# Sequence edits to a minibinder against a Bacillales cupin protein

The target is a cupin domain-containing protein from Bacillales.

Target sequence: MIDATDKIRMGCMHVDAGGIVGYHQASVSQLFAVVAGEGVVKGKEDKEYRIKAGYAAYWEAGEWHETRTEAGLTAIVIEGVALNIKMKEEE

Starting binder sequence: SFDEDGASVIWIEFDKISPEDAEAIQRVLDILERAQNGELTEEVKEEILKILEGFPKLKEFFKQAFFQ

All structures here are models, and the effects on binding are estimates that no experiment has tested.

## Trial 1: L40I

The binder's Leu40, in a loop, rests against target Val35. With isoleucine there, predicted affinity is higher, and the edit is carried forward. Ile40 keeps Val35 and also reaches target Ala53, while binder Leu32 joins in against Val35. The branched side chain probably fits this nonpolar patch better, although contacts with target Ile20 and Ile76 loosen elsewhere.

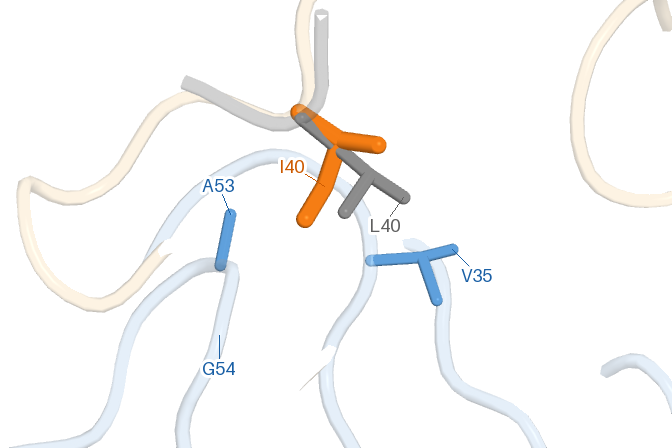
L40I is shown near target Val35, Ala53 and Gly54, with the old side chain gray, the new one orange and target residues blue. In every panel, a dashed line is a polar contact in that particular model; some don't hold up in repeat predictions, and the text doesn't count them.

## Trial 2: F14H

Phe14, in the binder's strand, makes a backbone hydrogen bond with target Ile8 and packs against Ile8 and Met10. Histidine scores far below the best design so far in predicted affinity. No reliable bound structure emerges, but a smaller, polar ring is plausibly a poor partner for these hydrophobic side chains.

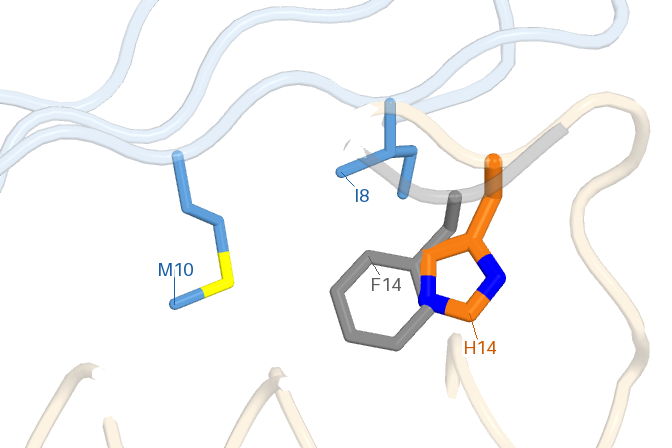
F14H is shown beside target Ile8 and Met10.

## Trial 3: F2H/Q26W

The binder's Phe2, in the N-terminal loop, has no stable contact, and Gln26, in its first helix, grazes target Met1, Ile2 and Ile85. Predicted affinity is lower with these edits. His2 also stays free, whereas Trp26 lies against target Ile2, Ile85 and Met87, and binder Ile40 loses target Ala53. The added hydrophobic contact brings no net benefit, and neither edit can be singled out.

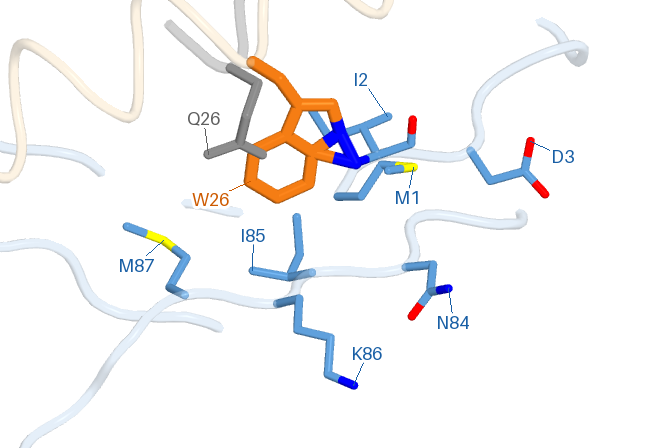
Q26W is shown with target Met1, Ile2, Ile85 and Met87.

## Trial 4: Q26G

The same lightly engaged binder glutamine now becomes glycine. The variant scores below the best design so far in predicted affinity. Its placement on the target is uncertain; since glutamine contributes little contact, glycine's tendency to destabilize helices is a possible cause.

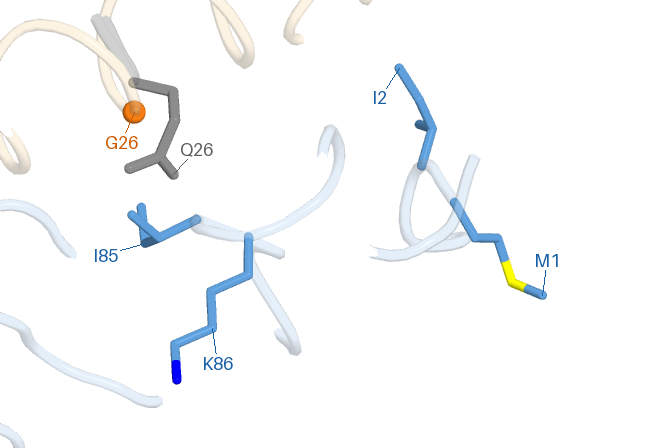
Q26G is shown near target Met1, Ile2, Ile85 and Lys86.

## Trial 5: W11I/A65F

The binder's Trp11, mid-strand, covers target Arg9, Met10, Gly11, Val77 and Glu79, while Ala65, in the third helix, touches target Cys12. Predicted affinity is far lower, and the complex cannot be modelled with confidence. Isoleucine may fail to cover the indole's broad footprint, phenylalanine may crowd the space that alanine fits, or both.

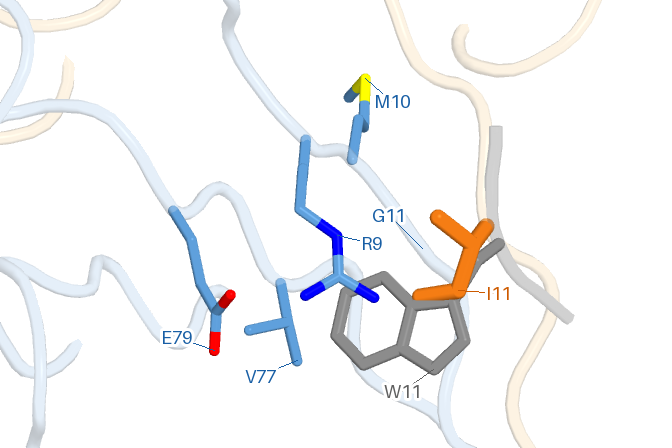
W11I is shown against target Arg9, Met10, Gly11, Val77 and Glu79.

## Trial 6: I10T/Q36R/Q64R

In the binder, strand residue Ile10 is hydrogen-bonded through its backbone to target Cys12, loop residue Gln36 has no lasting contact, and Gln64, in the third helix, brushes target Cys12 and His14. Together the edits give lower predicted affinity. Thr10 keeps the backbone bond, Arg36 meets target Gly54 and Tyr55, and Arg64 makes no persistent contact. These changes do not explain the decline.

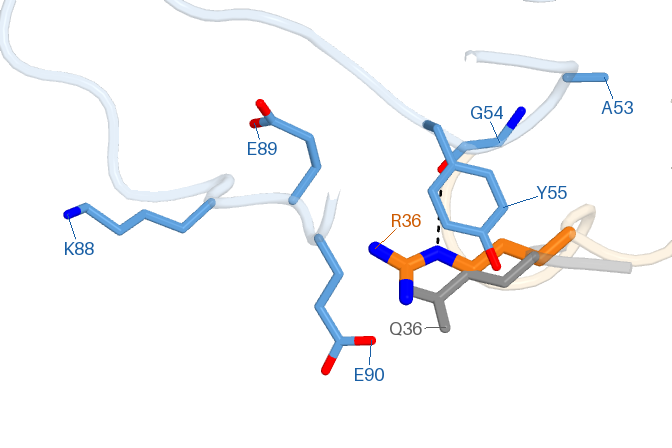
Q36R is shown near target Gly54, Tyr55 and Lys88.

## Trial 7: D5K/A7V

The binder's Asp5, in the loop before the strand, skims target Gly19 and Ile20, and its strand residue Ala7 touches target Val15. The pair scores above the best design so far in predicted affinity and is kept. Val7 spans target Met13, Val15 and Val21, while Lys5 touches Gly19 and forms a backbone hydrogen bond with Ile20. Binder Asp3 gains a backbone bond to target Gly22, and binder Glu13 a salt bridge to target Arg9. Fuller hydrophobic packing and longer backbone pairing likely outweigh some contact lost at target Met10 and Val35.

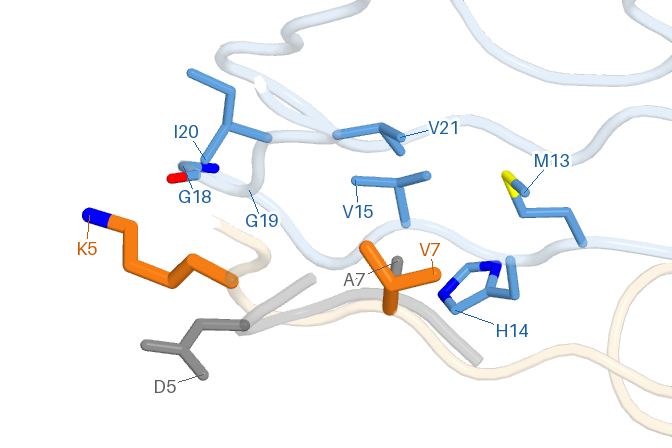
D5K and A7V are shown with target Met13, Val15, Gly19, Ile20 and Val21.

## Trial 8: F2P/S8T/I10H

The binder's Phe2 now lies against target Val21, Gly22 and His24, and its Ser8 and Ile10 pair through the backbone with target His14 and Cys12. Predicted affinity is higher, so all three edits are retained. Pro2 holds Val21 and His24, both backbone bonds persist, and binder Val9, Leu29 and Leu32 pick up target Gly11, Leu31 and Val35, respectively, though the salt bridge disappears. Proline may stiffen the loop and threonine favor the strand, but their shares are unknown.

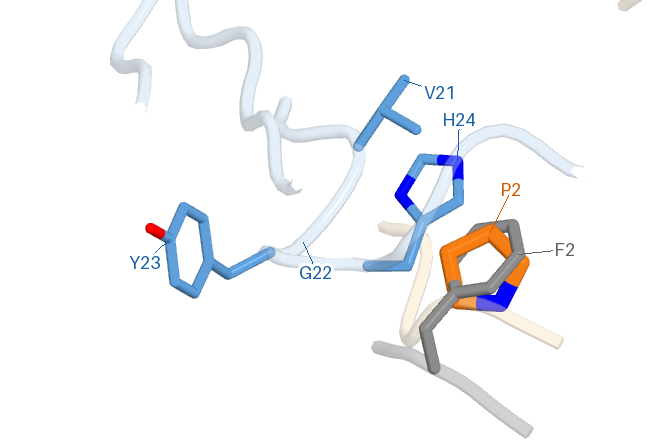
F2P is shown beside target Val21, Gly22 and His24.

## Trial 9: Q36R

The binder's Gln36, still without a regular partner, is changed on its own. Predicted affinity is lower. Arg36 sits near target Lys88, and binder Glu33 loses a hydrogen bond to that lysine's backbone. Repulsion between the positive charges may be responsible in this particular arrangement.

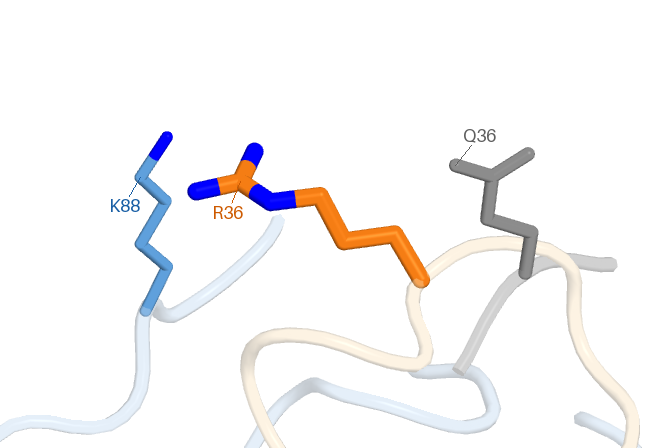
Q36R is shown near target Lys88.

## Trial 10: L32I/Q64R

Leu32, in the binder's first helix, contacts target Val35, while Gln64 has no consistent contact. This combination scores above the best design so far in predicted affinity and replaces it. Ile32 bridges target Val35 and Met87, and Arg64 lies against target Cys12, although binder Leu29 loses target Ile78. Either gain could help; Arg64 also appeared in the less favorable trial 6, where it made no such contact.

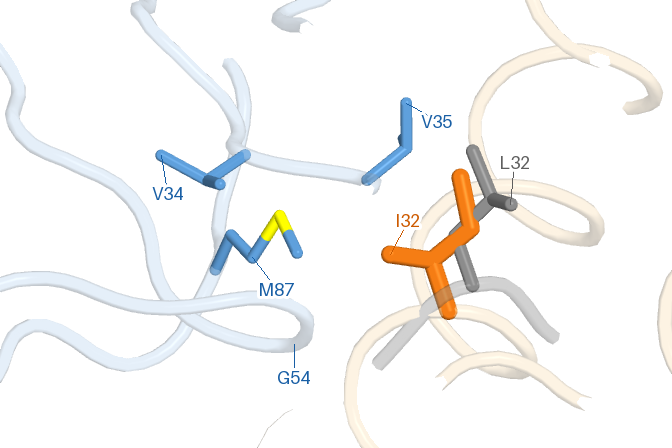
L32I is shown with target Val35 and Met87.

## Trial 11: D3P/K16N/F61L

The binder's Asp3 bonds to the backbone of target Gly22, its loop residue Lys16 is unengaged, and Phe61, in its third helix, covers target Met10, Gly11, Cys12 and Ile76. The edits leave predicted affinity lower. Pro3 and Leu61 keep their predecessors' partners, and Asn16 only skims target Ala4 to Asp6. Binder Asp15 loses its backbone bond to target Lys7, which may contribute, as may leucine's smaller surface.

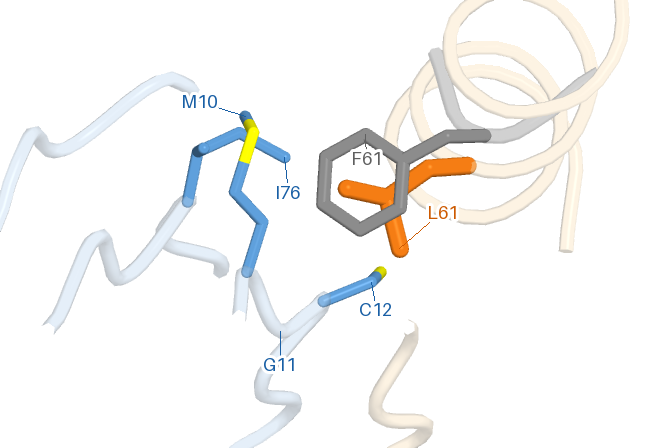
F61L is shown against target Met10, Gly11, Cys12 and Ile76.

## Trial 12: V7T/F14L/E33K

Here the binder's Val7 contacts target Met13, Val15 and Val21, its Phe14 contacts Ile8 and Met10, and its first-helix Glu33 contacts Met87. The variant scores far below the best design so far in predicted affinity. Thr7 retains only Met13, Leu14 loses side-chain packing on Ile8, and Lys33 hardly reaches Met87. Backbone bonds to target Ile20 and Gly22 also vanish. Weaker hydrophobic anchoring at both ends of the strand is a likely explanation.

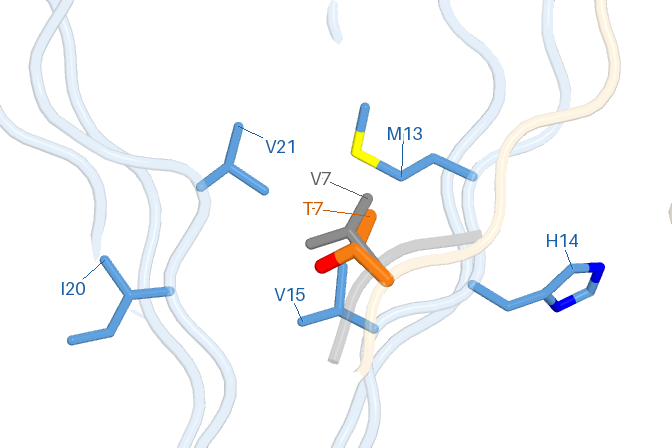
V7T is shown with target Met13, Val15 and Val21.

## Trial 13: E4G/F14I

The binder's loop residue Glu4 glances off target Ile20 and Val21, while Phe14 spans target Ile8 and Met10. Predicted affinity is lower for this pair. Gly4 remains peripheral, Ile14 keeps Ile8 but loses Met10, and the backbone bond from binder Asp15 to target Lys7 goes. Glycine may loosen the loop, but the results at position 14 together suggest a need for a large, nonpolar ring.

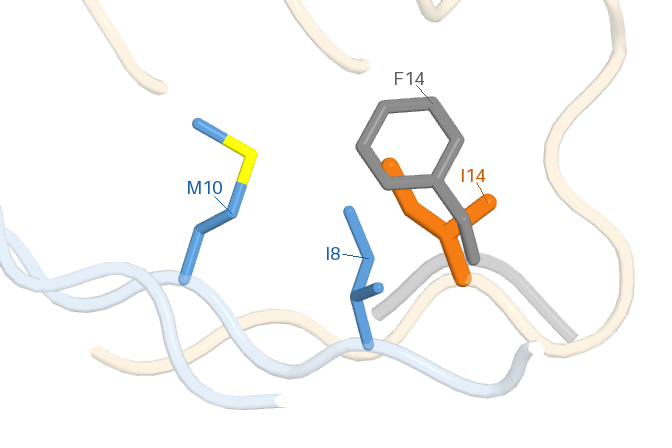
F14I is shown beside target Ile8 and Met10.

## Trial 14: E4L/Q36R

The binder's Glu4 makes only glancing contact with target Ile20 and Val21, and Gln36 has none that lasts. Predicted affinity is about unchanged, and the edits are not kept. Leu4 settles on target Val21 as binder Val7 loses it, perhaps an even exchange. Arg36 lies against target Gly54 and Tyr55.

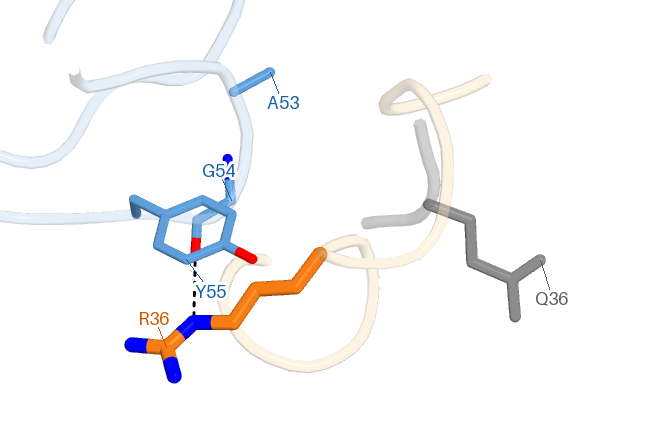
Q36R is shown near target Gly54 and Tyr55, with the old binder laid onto the new pose.

## Trial 15: D15S/Q26R

Asp15, just past the binder's strand, has a backbone bond to target Lys7, and Gln26 grazes target Met1, Ile2, Ile85 and Lys86. The variant scores level with the best design so far in predicted affinity and is set aside. Ser15 loses the bond, Arg26 finds no partner, and binder Phe14 loses packing on target Ile8. A new salt bridge from binder Glu13 to target Lys7 may compensate.

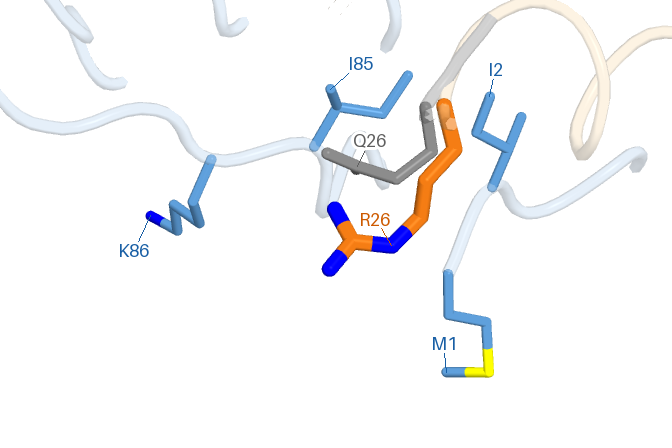
Q26R is shown near target Met1, Ile2, Ile85 and Lys86.

## Trial 16: T8N/E33A

The binder's Thr8 pairs with the backbone of target His14, and its Glu33 rests on target Met87. Predicted affinity hardly moves, so neither edit is adopted. Asn8 preserves the pairing, which needs no particular side chain. Ala33 gives up Met87 and binder Asp15 its bond to target Lys7, possibly offset by binder Leu29 regaining target Ile78.

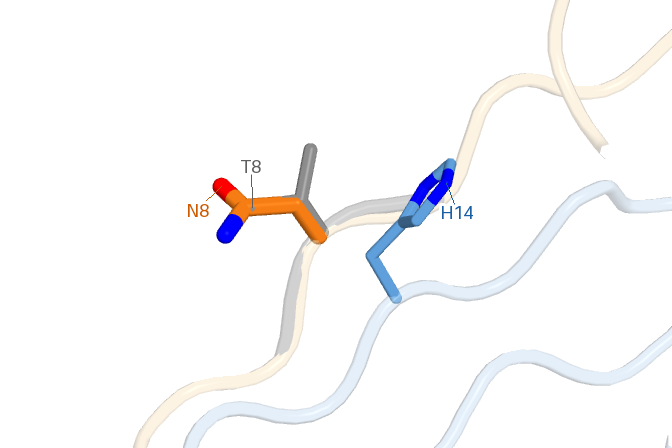
T8N is shown beside target His14.

## Trial 17: D3P

The binder's Asp3, backbone-bonded to target Gly22, is now replaced alone. Proline scores below the best design so far in predicted affinity. The bond survives and binder Gln36 gains target Gly54 and Tyr55, so the contacts offer no explanation. A second consecutive proline may overconstrain the loop, and could account for some of the decline in trial 11.

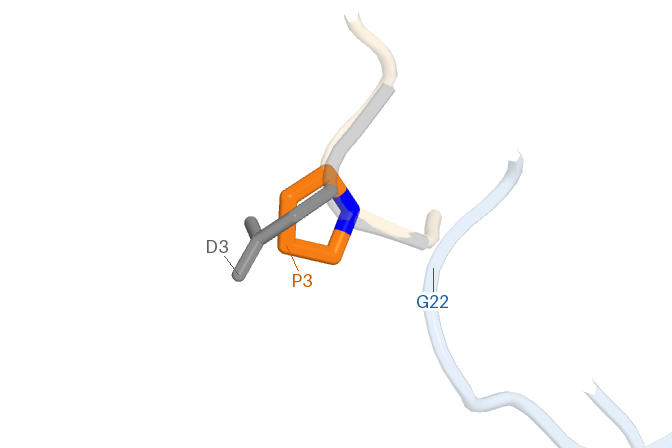
D3P is shown beside target Gly22.

## Trial 18: K5D/V7A

These edits restore the starting residues where the binder's Lys5 bonds to target Ile20 and its Val7 contacts target Met13, Val15 and Val21. Predicted affinity is lower. Ala7 falls short of Val21, and the backbone bonds to target Ile20 and Gly22 are lost. This mirrors trial 7 and suggests that the pair secures the binder's N-terminal segment.

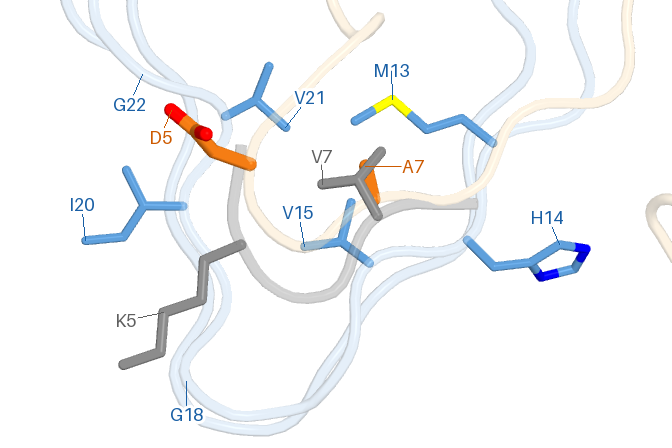
K5D and V7A are shown with target Met13, Val15, Ile20, Val21 and Gly22.

## Trial 19: Q36R

The binder's unengaged Gln36 again changes alone, now with Ile32 and Arg64 present. Predicted affinity is essentially the same, and glutamine stays. Arg36 lies on target Gly54 and Tyr55, without the close approach to Lys88 seen in trial 9. Its effect seems to depend on its surroundings, and this packing adds little.

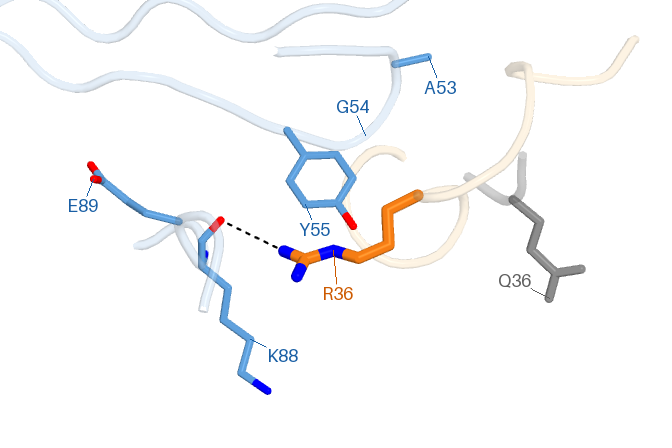
Q36R is shown near target Gly54, Tyr55 and Lys88, with the old binder laid onto the new pose.

## The best design overall

The design from trial 10, carrying F2P/D5K/A7V/S8T/I10H/L32I/L40I/Q64R, is the best overall. Its predicted affinity is far higher than that of the start, and its interface is modelled with confidence.

Final binder sequence: SPDEKGVTVHWIEFDKISPEDAEAIQRVLDIIERAQNGEITEEVKEEILKILEGFPKLKEFFKRAFFQ

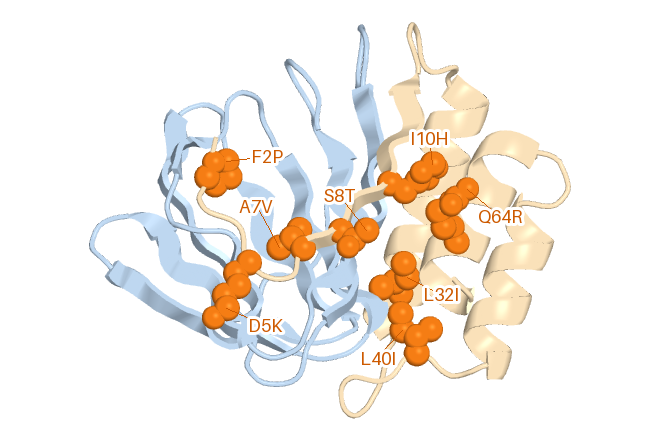
The final complex is shown with the target pale blue, the binder pale orange and side chains that differ from the start as orange spheres.

## What this target wants from a binder

The predictions favor a binder strand and flanking loops that pair, backbone to backbone, with the target between Lys7 and Gly22. Binder positions 8 and 10 bond through the main chain and accept polar side chains. Other positions appear to need hydrophobic shape: valine at 7, accompanied by Lys5, for target Met13, Val15 and Val21; tryptophan at 11 for the surface around target Gly11 and Val77; and phenylalanine at 14 for target Ile8 and Met10.

The binder's helical region supplies further nonpolar contact. Isoleucines at 32 and 40 meet target Val35, Leu29 and Ile32 meet target Met87, and Leu58, Phe61 and Phe62 gather on target Met10, with the rings also covering Ile76.

The predictions disfavor histidine at binder position 14, glycine at 26, proline at 3 and, in one arrangement, positive charge near target Lys88. Smaller or more polar residues at binder positions 7, 11, 14 and 61 also look unpromising, though that evidence comes mostly from combined edits. Extra contact at binder positions 4, 26 and 36 brings no predicted gain in these trials.